User: How can a small helical binder cover a site where greasy and aromatic side chains lie among charges and backbone groups that need polar partners? The target is 3-hydroxyacyl-[acyl-carrier-protein] dehydratase from Hyphomicrobiales.

Target sequence: MRPEVFKMIDRVVAIDPSLQKIHCQGMVPEESSIFEGHFPGYPIMPGVLLIEAMAQTTGWLVLARNRFEKMPFLATVKEAKLRTFVLPGQNLDLYSEILHEGSGFVVAKTNATLEGKPICSAELTFRVLPWPEGKMKPVVMKVAEYVSFPLADFADA

Starting minibinder: SFAEQFSAEVFRALAVVAARQVVAYIVEDTGSEEVYRLAREYLRAAYVEGDYRRAAELFDRILERAN

Predicted complex (target, then binder):
Amino acid sequence: MRPEVFKMIDRVVAIDPSLQKIHCQGMVPEESSIFEGHFPGYPIMPGVLLIEAMAQTTGWLVLARNRFEKMPFLATVKEAKLRTFVLPGQNLDLYSEILHEGSGFVVAKTNATLEGKPICSAELTFRVLPWPEGKMKPVVMKVAEYVSFPLADFADA
Amino acid sequence: SFAEQFSAEVFRALAVVAARQVVAYIVEDTGSEEVYRLAREYLRAAYVEGDYRRAAELFDRILERAN
């Protein structure tokens, strides 16, 4: 079996009606390039990838809030806490809540759980910028379909 | 290109997260061995080597292969 390029988010589970909170899920693969060298004989999901999974989760919420008109970019990570190791085959629940949005920035508190138990948390700040010219926006729209993002509710045609 | 529209600092800090989602999608959607190889090189450049200029160039090549 070929190692997967880990996509982190399998599914957008829910976006609350006020667009303040989002819940996503991501399955940690049994085999993946993300475990190469981390660690031989004892694969553990890298903490930076947990933070990136929470960042992707927040990115979907920001896109919902601005109806895909602008692209969120992760700018800073604050107060990252990693509480529990995450192993191959575990299913992550990922949460994000908007704390502040203004002046082209979004601040969110994020956390991930494993079977209801906390595994990590961080405060993330995003810059919200225009889409680059080219295929980026169209491809992101296709990624939204791939992860079951409710496009009909949150994107202009 | 993406790399031409953003400074190296902005690309380093901001686009890696969005770019990773796109790369993973294109690998899965195309099923292409060439795209998979480019994706592995992109991940190494971005996450192991910190060579964000090369990562951006690889990202552009991967993005061009999208269906």

Reply: It has to bury nonpolar surface without stranding polar groups away from water. All structures and binding changes here are computed predictions, unconfirmed by measurement. Each round is compared with the working design, the best binder so far.

User: What about serine in place of Ala13, lysine in place of Arg20 and glutamine in place of Glu33?

Reply: Ala13 has no stable contact, Arg20 hydrogen-bonds to target Phe6's backbone and touches Met8, and binder Glu33 pairs with target Arg2. The variant scores far below the start, with no reliable pose. Losing those polar links may be responsible, though no swap is isolated.

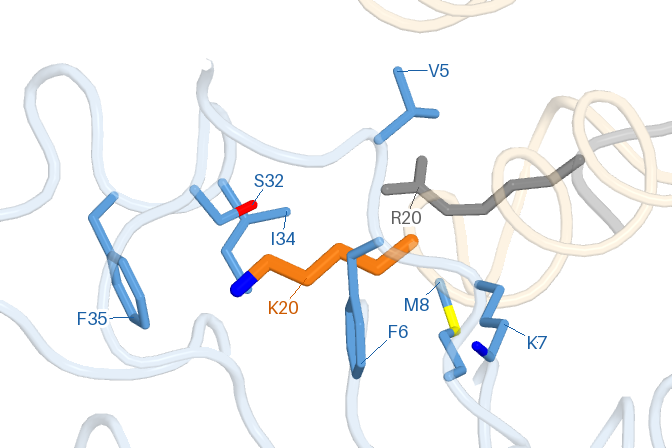
Lysine (orange) in place of Arg20 (gray), overlaid on the earlier pose near target Phe6 and Met8 (blue). Each close-up shows one of several predicted models, with close polar atoms joined by dashes; the description keeps to bonds found in a majority of the models.

User: Tyrosine in place of Phe6, glutamate in place of Val10 and proline in place of Val16?

Reply: Phe6 rests on target Phe73 and Pro132, while neither valine has a steady partner. This combination is far superior by the score and becomes the working design. Tyr6 keeps both contacts and hydrogen-bonds to target Pro130's backbone. Binder Pro16 and Val17 now meet target Phe73, which Glu10 grazes. The added hydroxyl and closer packing may both contribute.

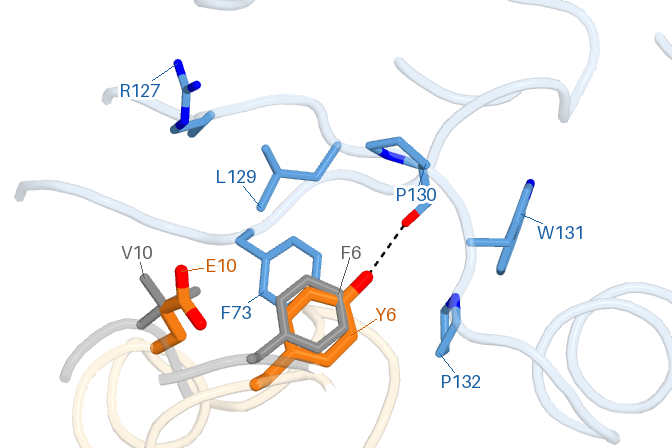
Tyrosine in place of Phe6 and glutamate in place of Val10, near target Phe73, Pro130 and Pro132.

User: Tryptophan in place of Gln21?

Reply: Gln21 lies against target Ile9 and Gln56. The swap is predicted to be strongly deleterious. Tryptophan engages target Gln56 and Trp60, but binder Val17 loses target Pro72 and Phe73, suggesting that the bulky ring disturbs neighboring packing.

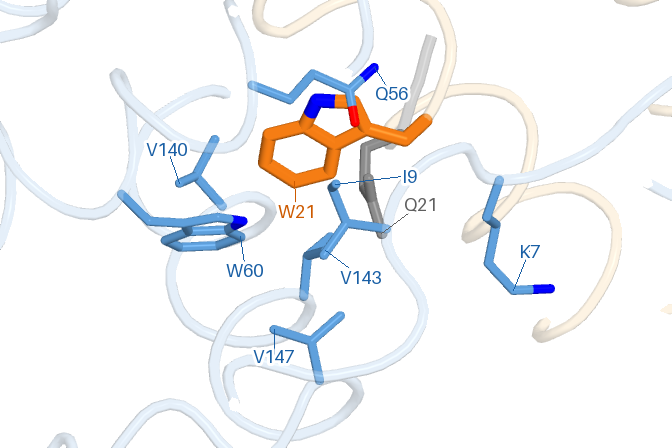
Tryptophan in place of Gln21, near target Gln56 and Trp60.

User: Methionine in place of Val17, with glutamate in place of Tyr25?

Reply: Both sit in the first helix. Val17 touches target Pro72, Phe73, Leu74 and Phe126; Tyr25 covers target Val139, Lys142, Val143 and Tyr146. The pair scores far below the working design and cannot be placed confidently. Crowding at the first patch or charge at the second could explain it.

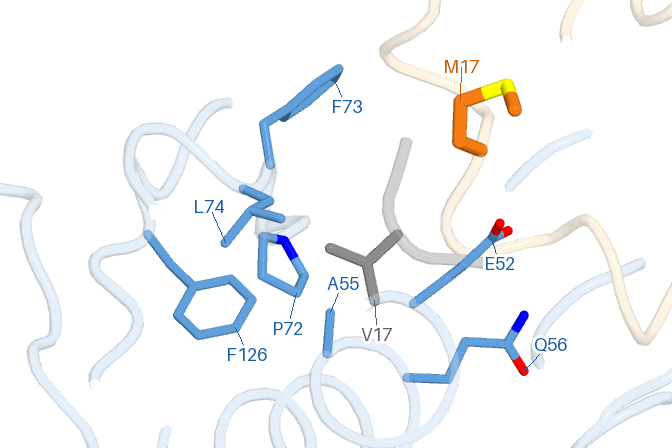
Methionine in place of Val17, overlaid on the earlier pose near target Phe73 and Phe126.

User: Valine in place of Arg40 and proline in place of Leu63?

Reply: Arg40 forms a salt bridge with target Glu36, and Leu63 contacts target Met136 and Val139. The result is far inferior by the score, with no dependable pose. Valine cannot keep the bridge, and proline may distort the third helix.

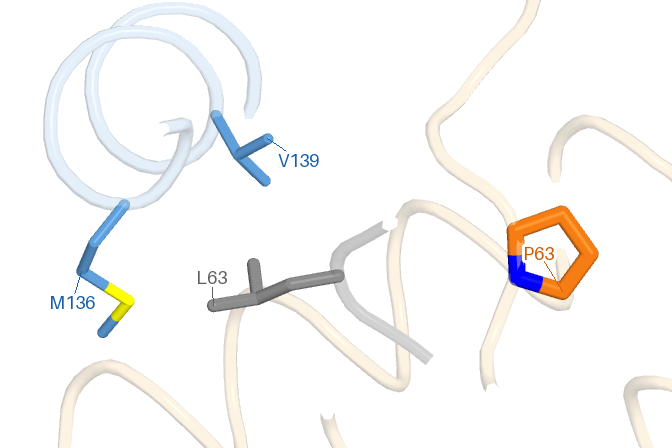
Proline in place of Leu63, overlaid on the earlier pose near target Met136 and Val139.

User: How about leucine in place of both Tyr6 and Tyr25, plus glutamine in place of Ala66?

Reply: The tyrosines cover the patches around target Pro132 and Val143, and Ala66's backbone hydrogen-bonds to target Lys135. Together the swaps are predicted to be highly deleterious, and the pose is uncertain. Leucine may be a poor substitute for those broad rings despite being hydrophobic.

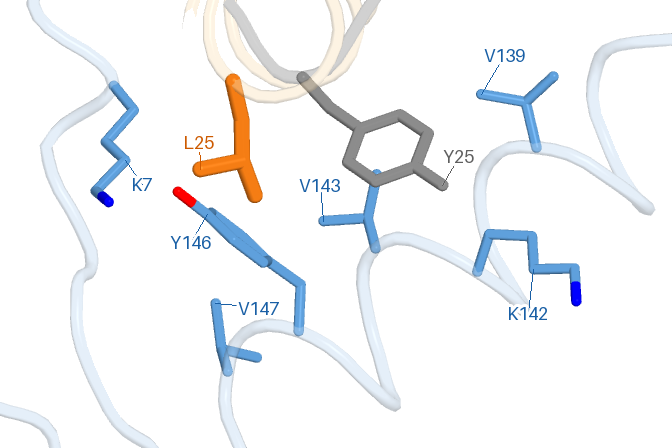
Leucine in place of Tyr25, overlaid on the earlier pose near target Val143 and Tyr146.

User: Valine in place of Glu10, glutamate in place of Tyr25 and tryptophan in place of Val27?

Reply: Glu10 brushes target Phe73, Tyr25 lies along the target helix bearing Val143, and binder Val27 has no lasting contact. This round scores far below the working design, without a trustworthy pose. Removing Tyr25 is a recurring suspect, though always alongside other swaps.

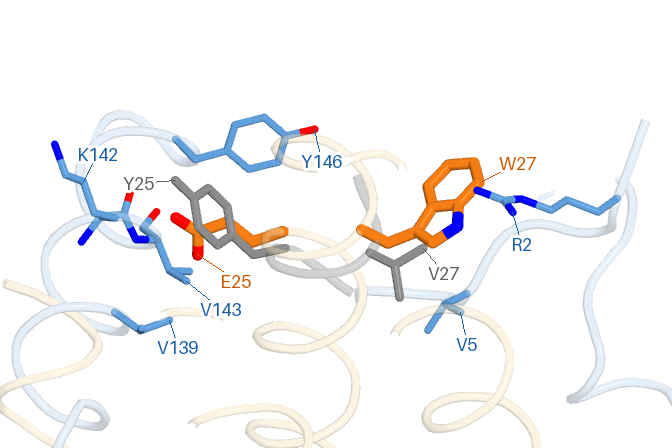
Glutamate in place of Tyr25 and tryptophan in place of Val27, overlaid on the earlier pose near target Val5 and Tyr146.

User: Methionine in place of Leu63, alone?

Reply: Leu63 sits against target Met136 and Val139. Methionine is far inferior by the score. It touches target Lys135 and Val139 but misses Met136, so leucine's branched shape seems to matter.

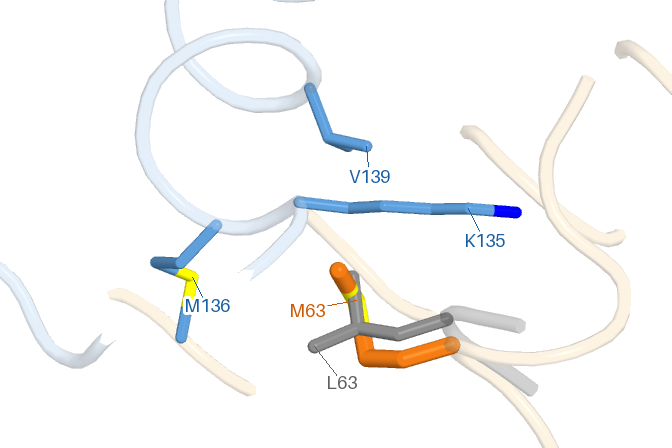
Methionine in place of Leu63, near target Lys135, Met136 and Val139.

User: Glycine in place of Ala13 and tyrosine in place of Ala46?

Reply: Ala13 skims target Phe73 and Leu74; Ala46 has no steady partner. The pair scores above the working design and is carried forward. Gly13 makes a backbone-to-backbone hydrogen bond with target Leu74, and Tyr46 just reaches target Glu52. Removing the methyl group may let the helix approach the target strand, though either swap could contribute.

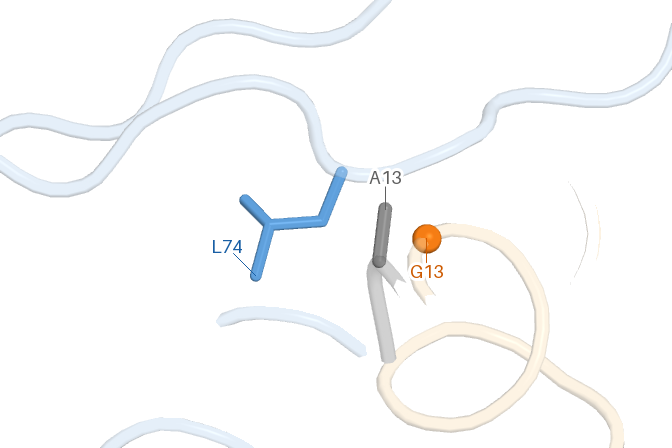
Glycine in place of Ala13, beside target Leu74.

User: Glutamate in place of Asp29?

Reply: Asp29, in the first helix, makes no consistent target contact. The swap is predicted to be neutral and is not kept. Glutamate also finds no partner and preserves the charge, which probably explains the tie despite some new contacts elsewhere.

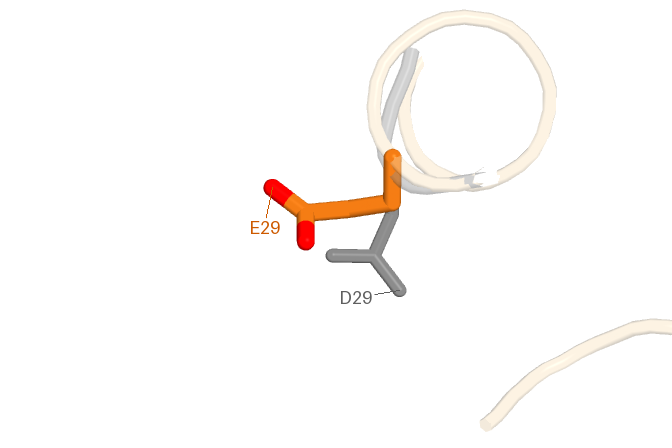
Glutamate in place of Asp29, with no target residue close enough to draw.

User: Arginine in place of Leu14 and phenylalanine in place of Leu63?

Reply: Leu14 nestles among target Met71, Phe73 and Met136; Leu63 now meets target Lys135, Met136 and Val139. This variant scores far below the working design. The pose shifts: Arg14 hydrogen-bonds to target Ala75's backbone, Phe63 lacks the contact with target Val139, and binder Gly13 loses its bond. A charge probably suits Leu14's greasy surroundings poorly, but phenylalanine may share the blame.

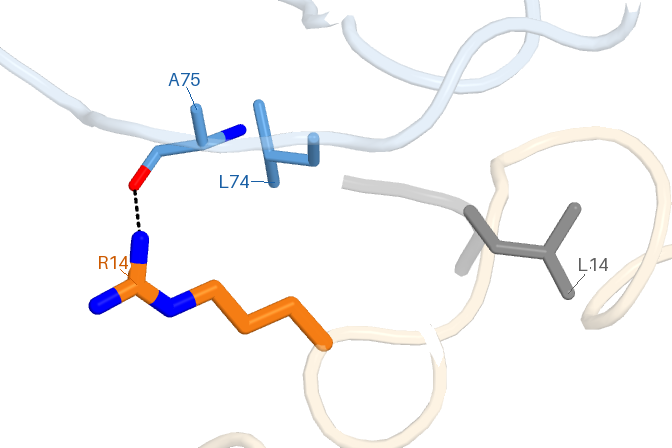
Arginine in place of Leu14 near target Leu74 and Ala75, with the old binder overlaid on the new pose.

User: Valine in place of Leu43?

Reply: Leu43 reaches from the second helix to target Val5. Valine is inferior by the score. It holds no steady contact, presumably because it is too short.

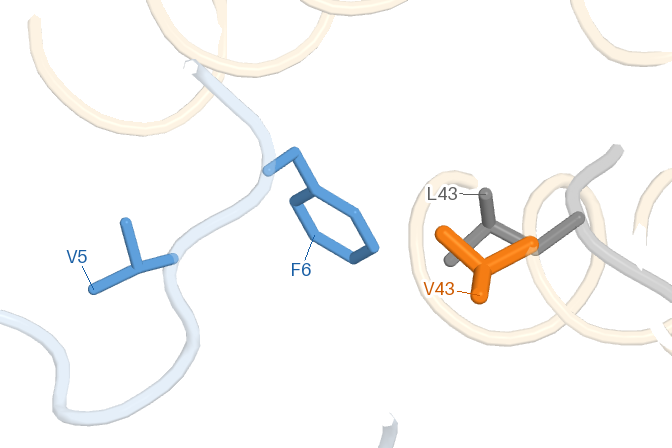
Valine in place of Leu43, near target Val5 and Phe6.

User: Leucine in place of Gly13 and alanine in place of Phe59?

Reply: Gly13 bonds to target Leu74's backbone, and Phe59 leans on target Met136. These swaps are predicted to be strongly deleterious. Leu13 trades that bond for contact with target Ala75, while Ala59 falls out of contact. Both added bulk by the strand and the missing ring plausibly hurt.

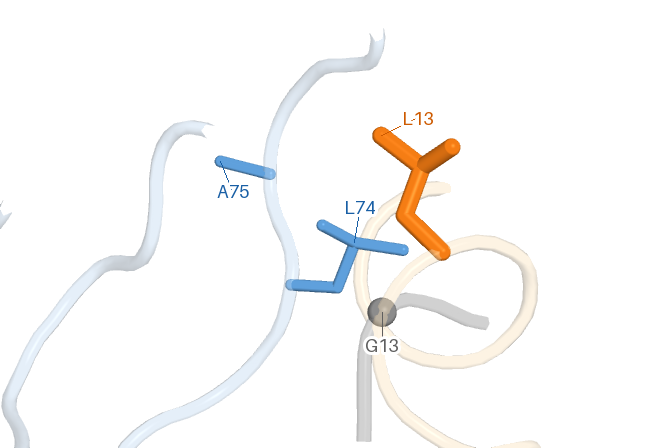
Leucine in place of Gly13, near target Leu74 and Ala75.

User: Leucine in place of Ala18?

Reply: Ala18, in the first helix, only grazes target Met71 and Met136. Leucine is predicted to be beneficial and joins the working design. It presses against target Pro72, Trp131 and Met136, apparently filling hydrophobic space that alanine leaves open.

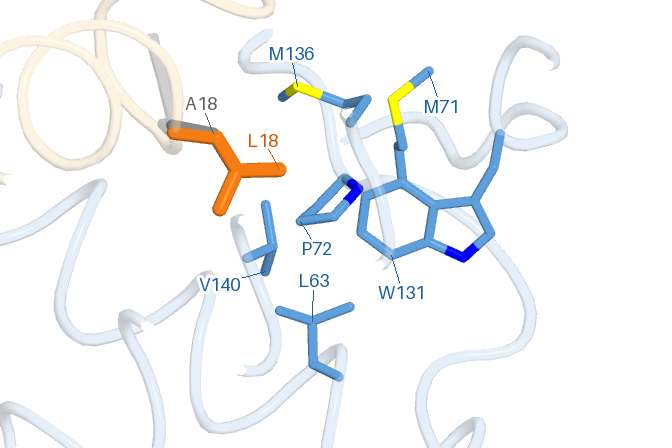
Leucine in place of Ala18, near target Pro72, Trp131 and Met136.

User: Glutamate in place of Val23?

Reply: Val23 lightly touches target Val5. The swap is far inferior by the score. Glutamate has no stable target partner, and binder Gly13 loses its backbone bond. The local contacts do not explain so large an effect.

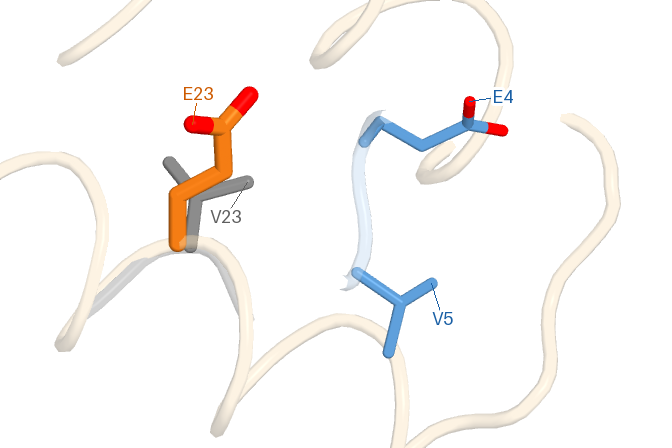
Glutamate in place of Val23, near target Glu4 and Val5.

User: Tyrosine in place of Asn67?

Reply: Asn67 ends the binder, its backbone hydrogen-bonded to target Lys142. Tyrosine scores far below the working design. It settles on target Val139 without that bond, and binder Tyr6 and Pro16 lose contacts, so accommodating the ring may unsettle distant packing.

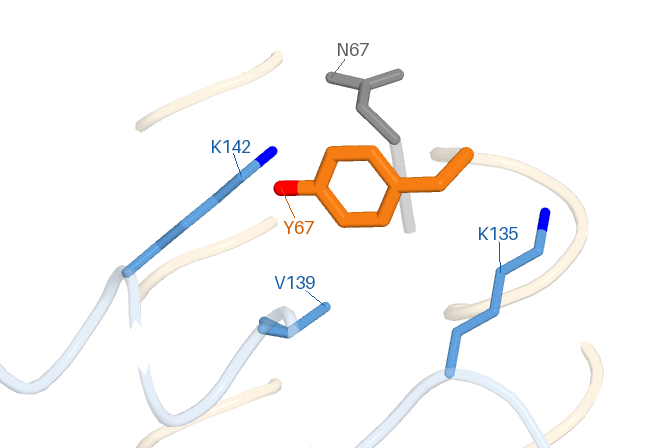
Tyrosine in place of Asn67 near target Val139 and Lys142, with the old binder overlaid on the new pose.

User: Which design ranks highest overall?

Reply: The one carrying Tyr6, Glu10, Gly13, Pro16, Leu18 and Tyr46. It scores far above the start, and its interface is confidently predicted.

Its sequence: SFAEQYSAEEFRGLAPVLARQVVAYIVEDTGSEEVYRLAREYLRAYYVEGDYRRAAELFDRILERAN

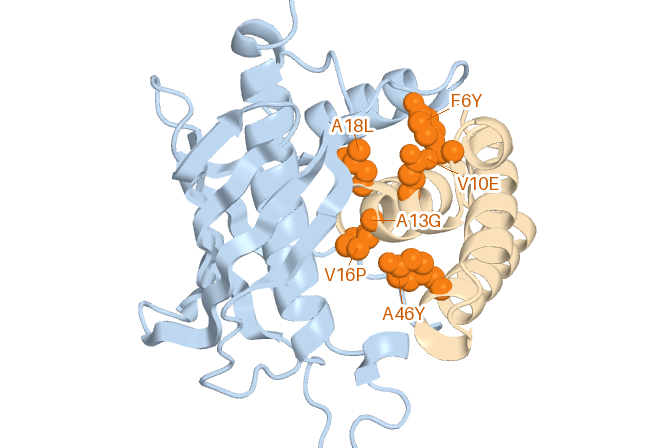
The whole final complex, with the target pale blue, the binder pale orange and side chains that differ from the start as orange spheres.

User: What does this target want from a binder?

Reply: The predictions favor a closely fitted, nonpolar face on the first helix. Binder Leu14, Val17 and Leu18 cover the target strand from Met71 to Leu74 and nearby Met136, while binder Tyr25 lays its ring along target Val139 to Tyr146. From the other helices, Leu43 reaches target Val5, and Phe59 and Leu63 meet target Met136. Single swaps support leucine at binder positions 18, 43 and 63.

Around that face, the favored design makes polar links. Binder Tyr6, Gly13 and Arg20 bond to the target backbone, Glu10 and Glu33 pair with target Arg127 and Arg2, and the binder's tail offers its backbone to target Lys135 and Lys142. Most evidence for these comes from grouped swaps, so their individual worth is less certain.

The predictions disfavor large rings at binder positions 21 and 67, glutamate at 23, a shorter side chain at 43 and methionine at 63. More tentatively, they argue against bulk at 13, charge at 14 and giving up the aromatic rings at 25 and 59.